The binder covered a mostly helical surface of a bacterial PIN domain-containing protein, where hydrophobic side chains lie among several arginines. Every structure and binding effect described here was computed, not measured.

Target: MPTDSLSIDACTFNSNDKLFIDTNVWLYLYAPQAPGDWKARVYSRALAKILSAKSRIFIDALVLSEFINRYTRLAFNLTKRTGAVIEYKDYRKSAEFKPVAREIEATVRRIMKHCQPTDSGFSTCDLDGLLAEFGRGNSDFNDQVMVELCKANGWKLVTHDGDFKDCGLTVLTANKRLLA

Starting binder, 66 residues: NDELTDAFFEIFQAASKARRTGNYEELREAFRRLKAKFSPEEIEEIRKLFVLVDGDDEIFRKYLNQ

This is the structural model for those sequences.
């Protein structure tokens, strides 16, 4: 099924918009990024429009969990680059992680102020269909859960991941491969 | 206005980095550039965007008035 992909730069928003924002976009906005990163700039402009328009943003536990885990990995990788050769498990227990954990907590609280938490729909999803798609080797399972959640609720997906090309959603993105 | 939005995001990134690292020098420099480039009216719009996205009006006011 084709995706109806729209350039997020060109989108206008209003309070009736219902949006599900993917982990990669949250990371560009709220996690450590290289200065001047064009993706961070494009999605920050979009977020400003979305929030100013009072659009509704939904988030589930899968996105939040992935955000926390990937932010923690970024912080660990920065620590490794400063000369300490340690295991990730040891980093998580270290004194060096504690202020980072507090900043991740604060960051998540800022995100959640913008969002309505939602269940992922696991108890009502077409699990056999999702597993069949995974078995064909073309789909990430969590991405399929997200697609089905957005379809069931009539939500537009905001993502930079090219893997959503044929998912049957309205997708708002700056990813040129999706827009092609 | 993309210029104001980009300015807000620069301050947002600098504030996030400062809180994460405990080093506020880049945030101070970002505010110096902000004040040198934008009018008080433009800075108020940038503040509104910052508060909308970050929420910490107190940090914005603190470093604007440094």
């Amino acid at each position: 099924m084709p995706t109806d992909s729209l350039s997020i730069d060109a989108c206008t928003f209003n309070s009736n918009d219902k949006l599900f924002i993917d982990t990669n976009v949250w990371l560009y906005l709220y996690a450590p990024q290289a200065p001047g990163d064009w993706k961070a700039r494009v999605y920050s402009r979009a977020l400003a429009k979305i929030l100013s328009a009072k659009s509704r943003i939904f988030i589930d536990a899968l996105v939040l969990s992935e955000f926390i885990n990937r932010y923690t990995r970024l912080a660990f990788n920065l620590t490794k680059r400063t000369g300490a050769v340690i295991e990730y498990k040891d980093y998580r227990k270290s004194a060096e992680f504690k202020p980072v954990a507090r900043e991740i907590e604060a960051t998540v609280r800022r995100i959640m102020k913008h969002c309505q938490p939602t269940d992922s729909g696991f108890s009502t999803c077409d699990l056999d269909g999702l597993l069949a798609e995974f078995g064909r080797g073309n789909s990430d399972f969590n991405d399929q859960v997200m697609v089905e959640l957005c379809k069931a609720n009539g939500w537009k997906l905001v993502t930079h991941d090219g893997d959503f090309k044929d998912c049957g959603l309205t997708v708002l993105t700056a990813n040129k491969r999706l827009l092609a | 206005n993309d210029e104001l939005t980009d300015a807000f995001f620069e301050i947002f990134q600098a504030a996030s980095k400062a809180r994460r690292t405990g080093n506020y020098e880049e945030l101070r420099e970002a505010f110096r550039r902000l004040k040198a480039k934008f009018s008080p009216e433009e800075i108020e719009e940038i503040r509104k965007l910052f508060v909308l996205v970050d929420g910490d009006d107190e940090i914005f006011r603190k470093y604007l008035n440094q």

The binder's first helix ran from the target's Arg45, past Leu29 and Tyr30, to Glu103, while its third helix met Leu47, Leu51 and Arg110.

Changing phenylalanine 9 to tryptophan and arginine 20 to isoleucine left a much weaker predicted binder. The larger ring additionally reached the target's Leu47, while Ile20 traded Pro32 for Tyr71 and Ala75. Losing a positive charge beside the target's Glu103 may have outweighed those gains.

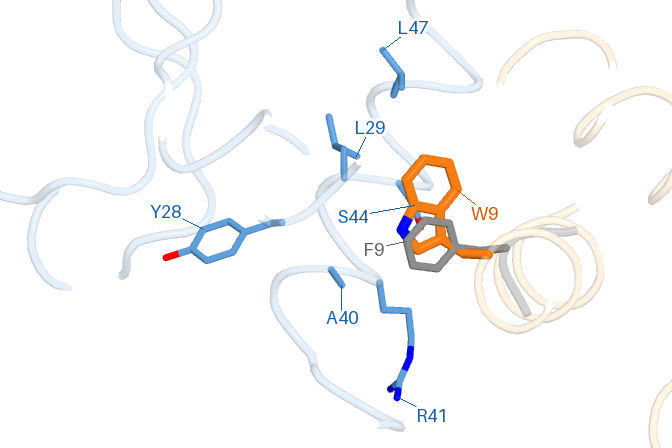
Phenylalanine 9 to tryptophan near Leu29, Ser44 and Leu47, with the old side chain gray, the new one orange and target residues blue. These views use one predicted model apiece and draw its polar contacts as dashes; the text goes by what most predictions agree on, which may be fewer bonds.

According to the model, phenylalanine 12 to tryptophan with aspartate 54 to glutamate sharply decreased binding. Trp12 added the target's Leu29 to its Tyr30 contact, and Glu54 kept the salt bridge to Arg110. The binder's Asp2 lost Arg45, but little else explained so large a drop.

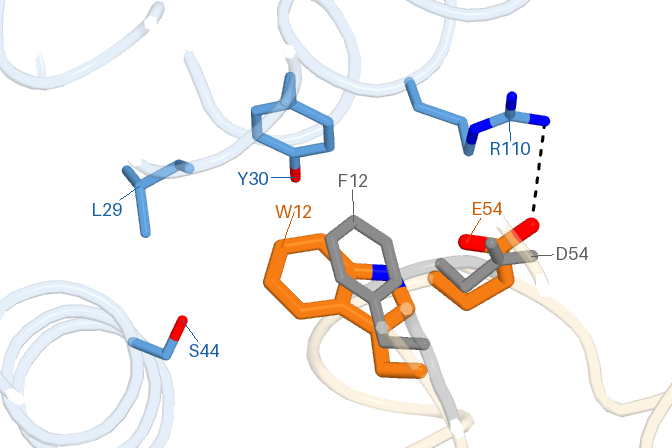
Phenylalanine 12 to tryptophan and aspartate 54 to glutamate, with the target's Leu29, Tyr30 and Arg110.

Relative to the starting design, arginine 20 to alanine with valine 53 to leucine seemed to strongly disfavor complex formation. Leu53 extended to the target's Ala48 and Leu51, but Ala20 lost Pro32 and offered Glu103 no complementary charge.

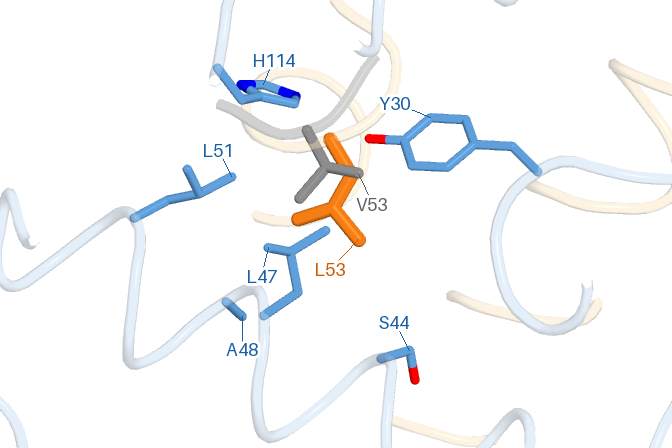
Valine 53 to leucine beside the target's Leu47, Ala48 and Leu51.

Aspartate 2 to glutamine with phenylalanine 9 to histidine gave a stronger predicted binder, which became the current lead. Gln2 gave up a salt bridge and only grazed the target's Arg45. His9 left Leu29 but hydrogen-bonded to Ser44, suggesting that a polar ring suited this spot. The binder's Phe8 also settled against Ser44 and Ala48.

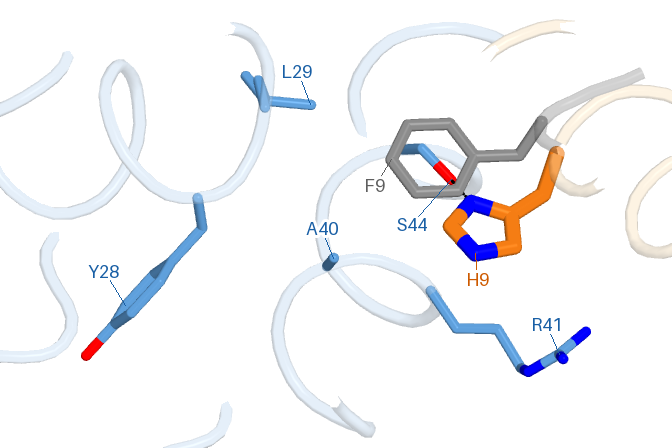
Phenylalanine 9 to histidine among the target's Leu29, Ala40, Arg41 and Ser44.

In the model, glutamine 13 to isoleucine with leucine 49 to tryptophan greatly decreased binding. Ile13 exchanged glancing contacts with the target's Tyr28, Leu29 and Ala40 for one with Gln33, while Trp49 leaned on Ala48. These small changes did not account for the loss.

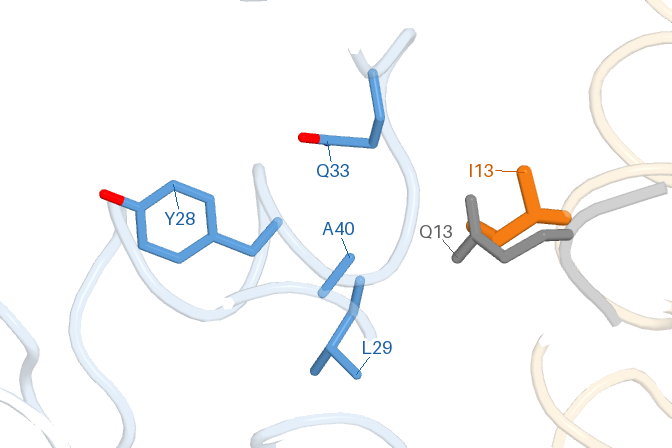
Glutamine 13 to isoleucine near the target's Leu29, Gln33 and Ala40.

Against the current lead, leucine 52 to isoleucine with aspartate 54 to asparagine appeared to make the complex far less favorable. Ile52 kept the target's Leu51 but lost Ser52. Asn54 gained a hydrogen bond to Arg110, yet removing a negative charge near that arginine may have cost more.

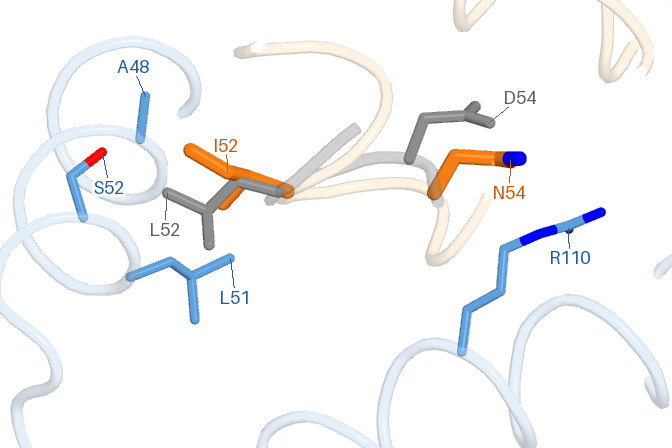
Leucine 52 to isoleucine and aspartate 54 to asparagine, with the target's Leu51, Ser52 and Arg110.

Threonine 5 to methionine with phenylalanine 12 to arginine left a weaker predicted binder. Met5 lay against the target's Arg45, as threonine had. Arg12 hydrogen-bonded to Ser44 and the Leu29 backbone, probably a poor exchange for an aromatic ring nestled against Leu29 and Tyr30.

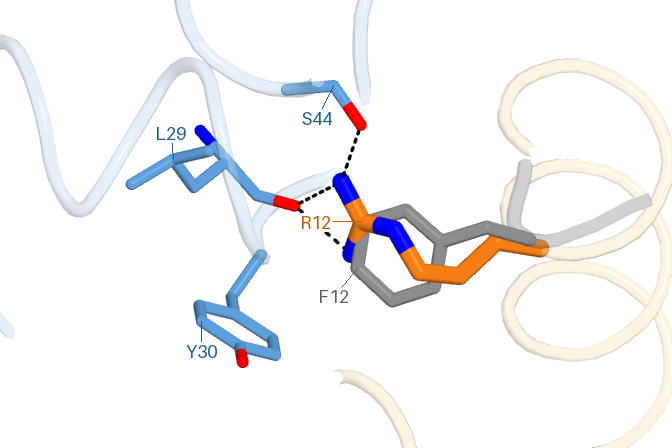
Phenylalanine 12 to arginine beside the target's Leu29, Tyr30 and Ser44.

The model indicated that threonine 5 to leucine with glutamine 13 to methionine increased binding, and this variant became the current lead. Leu5 touched the target's Lys49 as well as Arg45, both of which offer long aliphatic stems. Met13 rested on Leu29 and Ala40, which glutamine had only brushed. Either added contact could have helped.

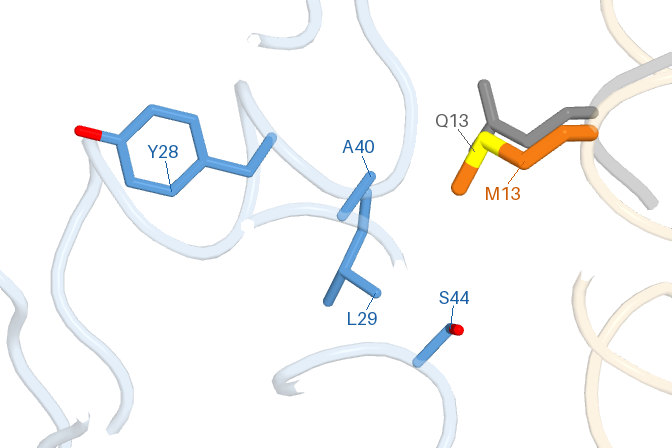
Glutamine 13 to methionine near the target's Leu29 and Ala40.

Arginine 20 to phenylalanine with aspartate 54 to serine seemed to disfavor the complex heavily. Phe20 found the target's Tyr71, Ala75 and Leu78 but abandoned Glu103, while Ser54 made a backbone hydrogen bond to Arg110. Both substitutions removed a charge complementary to the nearby target surface, a plausible cause.

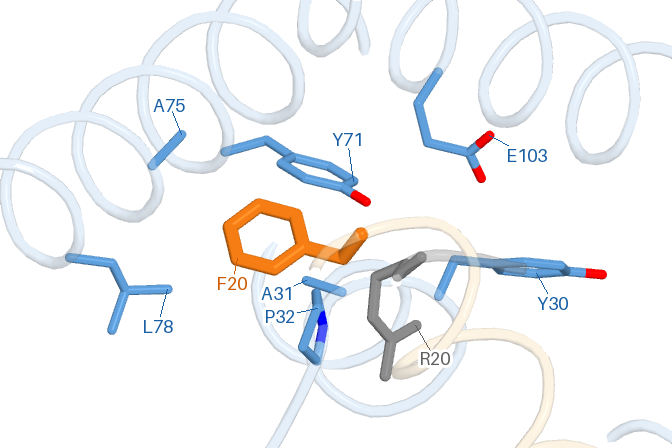
Arginine 20 to phenylalanine among the target's Pro32, Tyr71, Leu78 and Glu103.

Leucine 5 to tryptophan with aspartate 54 to histidine made a far weaker predicted binder. Trp5 spread across the target's Arg41, Ser44, Arg45 and Ala48, and His54 lay against Tyr30. The binder shifted, perhaps to accommodate the bulk, and its Asp6 lost the salt bridge to Arg45.

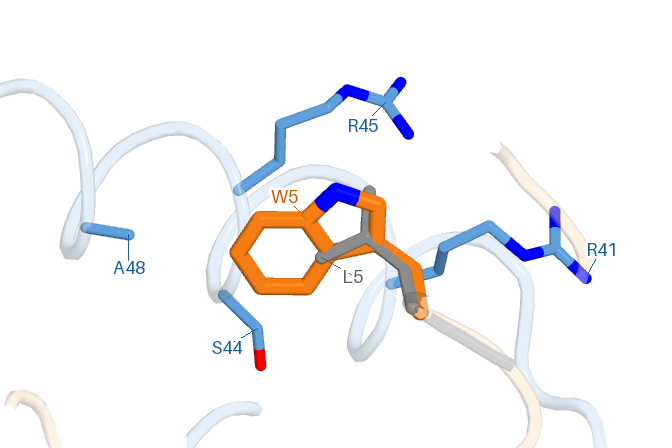
Leucine 5 to tryptophan near the target's Arg41, Ser44 and Arg45, with the old binder laid onto the new pose.

According to the model, phenylalanine 8 to isoleucine with leucine 52 to isoleucine decreased binding. Ile8 made no lasting contact where the ring had covered the target's Ser44 and Ala48, and Ile52 again lost Ser52. The binder's Val53 also lost its backbone hydrogen bond to Tyr30.

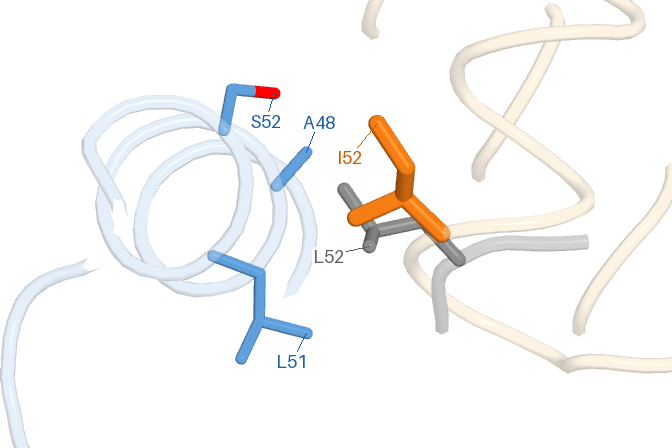
Leucine 52 to isoleucine beside the target's Leu51 and Ser52.

Relative to the current lead, arginine 19 to tyrosine with arginine 20 to phenylalanine appeared to strongly disfavor association. The arginines had lain against the target's Arg110, Pro32 and Glu103. The variant could not be placed reliably, so its contacts offered no explanation.

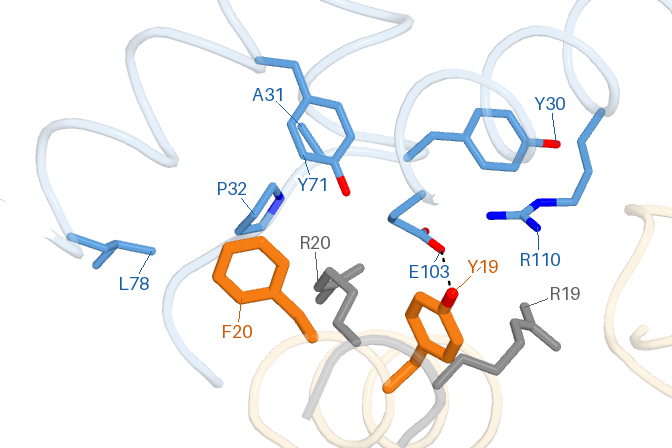
Arginine 19 to tyrosine and arginine 20 to phenylalanine, with the target's Pro32, Glu103 and Arg110.

Histidine 9 to glutamine with valine 53 to glutamine left the predicted binding much weaker. Gln9 kept the hydrogen bond to the target's Ser44 but lost Arg41. Gln53 reached polar partners at Leu29 and Ser44, while losing valine's backbone bond to His114. The binder shifted, possibly because this largely hydrophobic site accommodated an amide poorly.

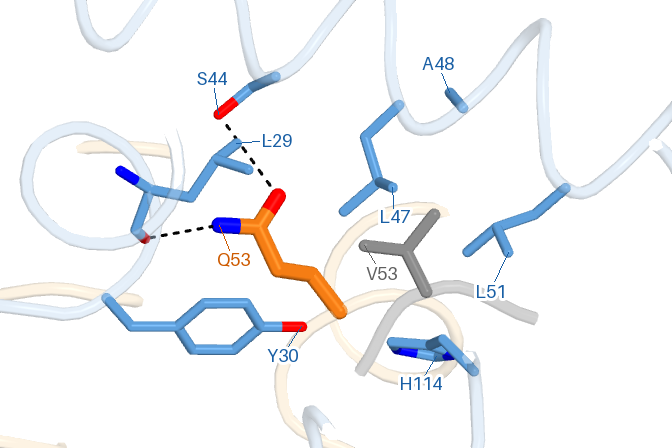
Valine 53 to glutamine among the target's Leu29, Tyr30, Ser44 and His114.

In the model, glutamine 2 to arginine with phenylalanine 8 to methionine increased binding, giving a new current lead. Arg2 formed a salt bridge with the target's Asp9, which may have offset the like charge of nearby Arg45. Met8 kept Ser44 but released Ala48, and the binder's His9 drew closer against Ser44.

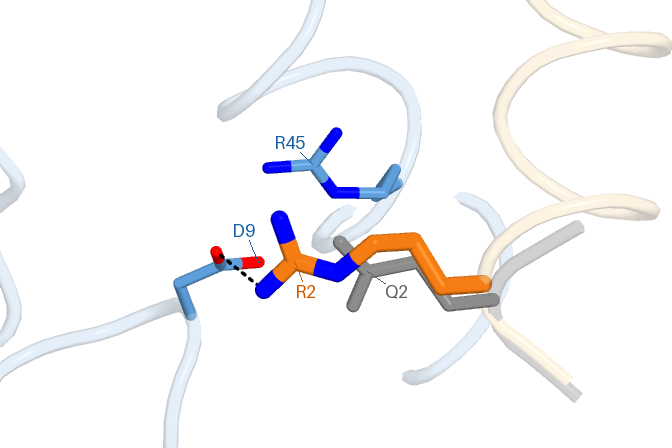
Glutamine 2 to arginine with the target's Asp9 and Arg45.

Arginine 2 to aspartate with methionine 8 to phenylalanine seemed to disfavor complex formation. Asp2 bridged to the target's Arg45 instead of Asp9, and Phe8 regained Ala48 while the binder's His9 lost some contact with Ser44. Since these positions again changed together, their contributions could not be separated.

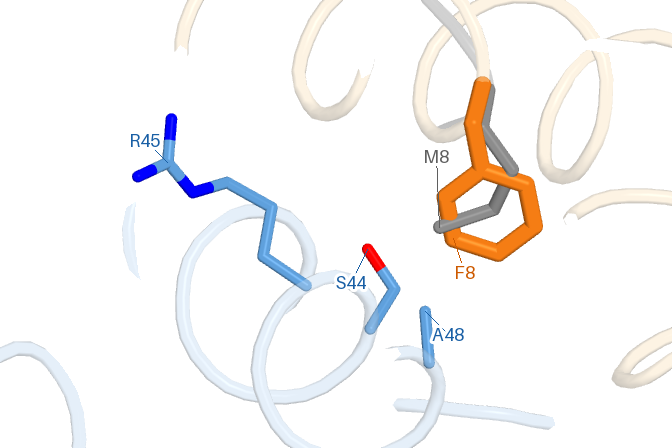
Methionine 8 to phenylalanine near the target's Ser44 and Ala48.

The best design overall carried Arg2, Leu5, Met8, His9 and Met13, and was predicted to bind far better than the start, with a confidently modelled interface.

Final binder: NRELLDAMHEIFMAASKARRTGNYEELREAFRRLKAKFSPEEIEEIRKLFVLVDGDDEIFRKYLNQ

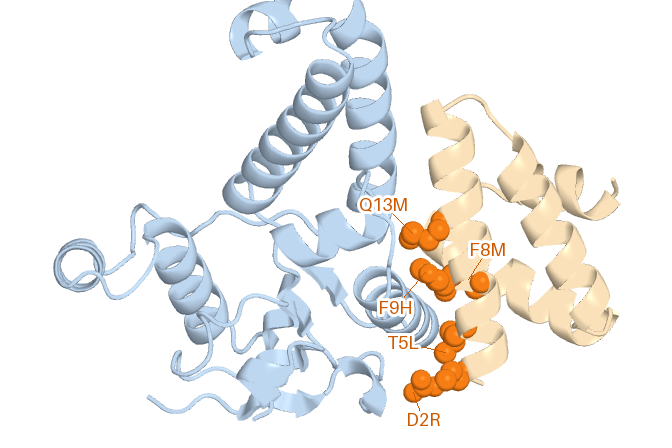
The final complex, with the target pale blue, the binder pale orange and side chains that differ from the start as orange spheres.

Because substitutions came in pairs, preferences at single positions remain inferences. On the binder's first helix, the predictions favor arginine at 2 for the target's Asp9, with acidic residues at 6 and 10 facing Arg41 and Arg45. They favor moderately sized hydrophobic side chains at 5, 8 and 13, histidine at 9 to hydrogen-bond with Ser44, and phenylalanine at 12 against Leu29 and Tyr30. On the third helix, they favor Leu52 against the target's Leu51, and a compact Val53 whose backbone bonds to Tyr30 and His114.

The predictions argue against replacing the binder's Arg20, beside the target's Glu103, or its Asp54, although Asp54 made no steady contact in the final model. Every variant that did so, or that introduced a tryptophan, fared far worse in the calculations, even when it gained contacts.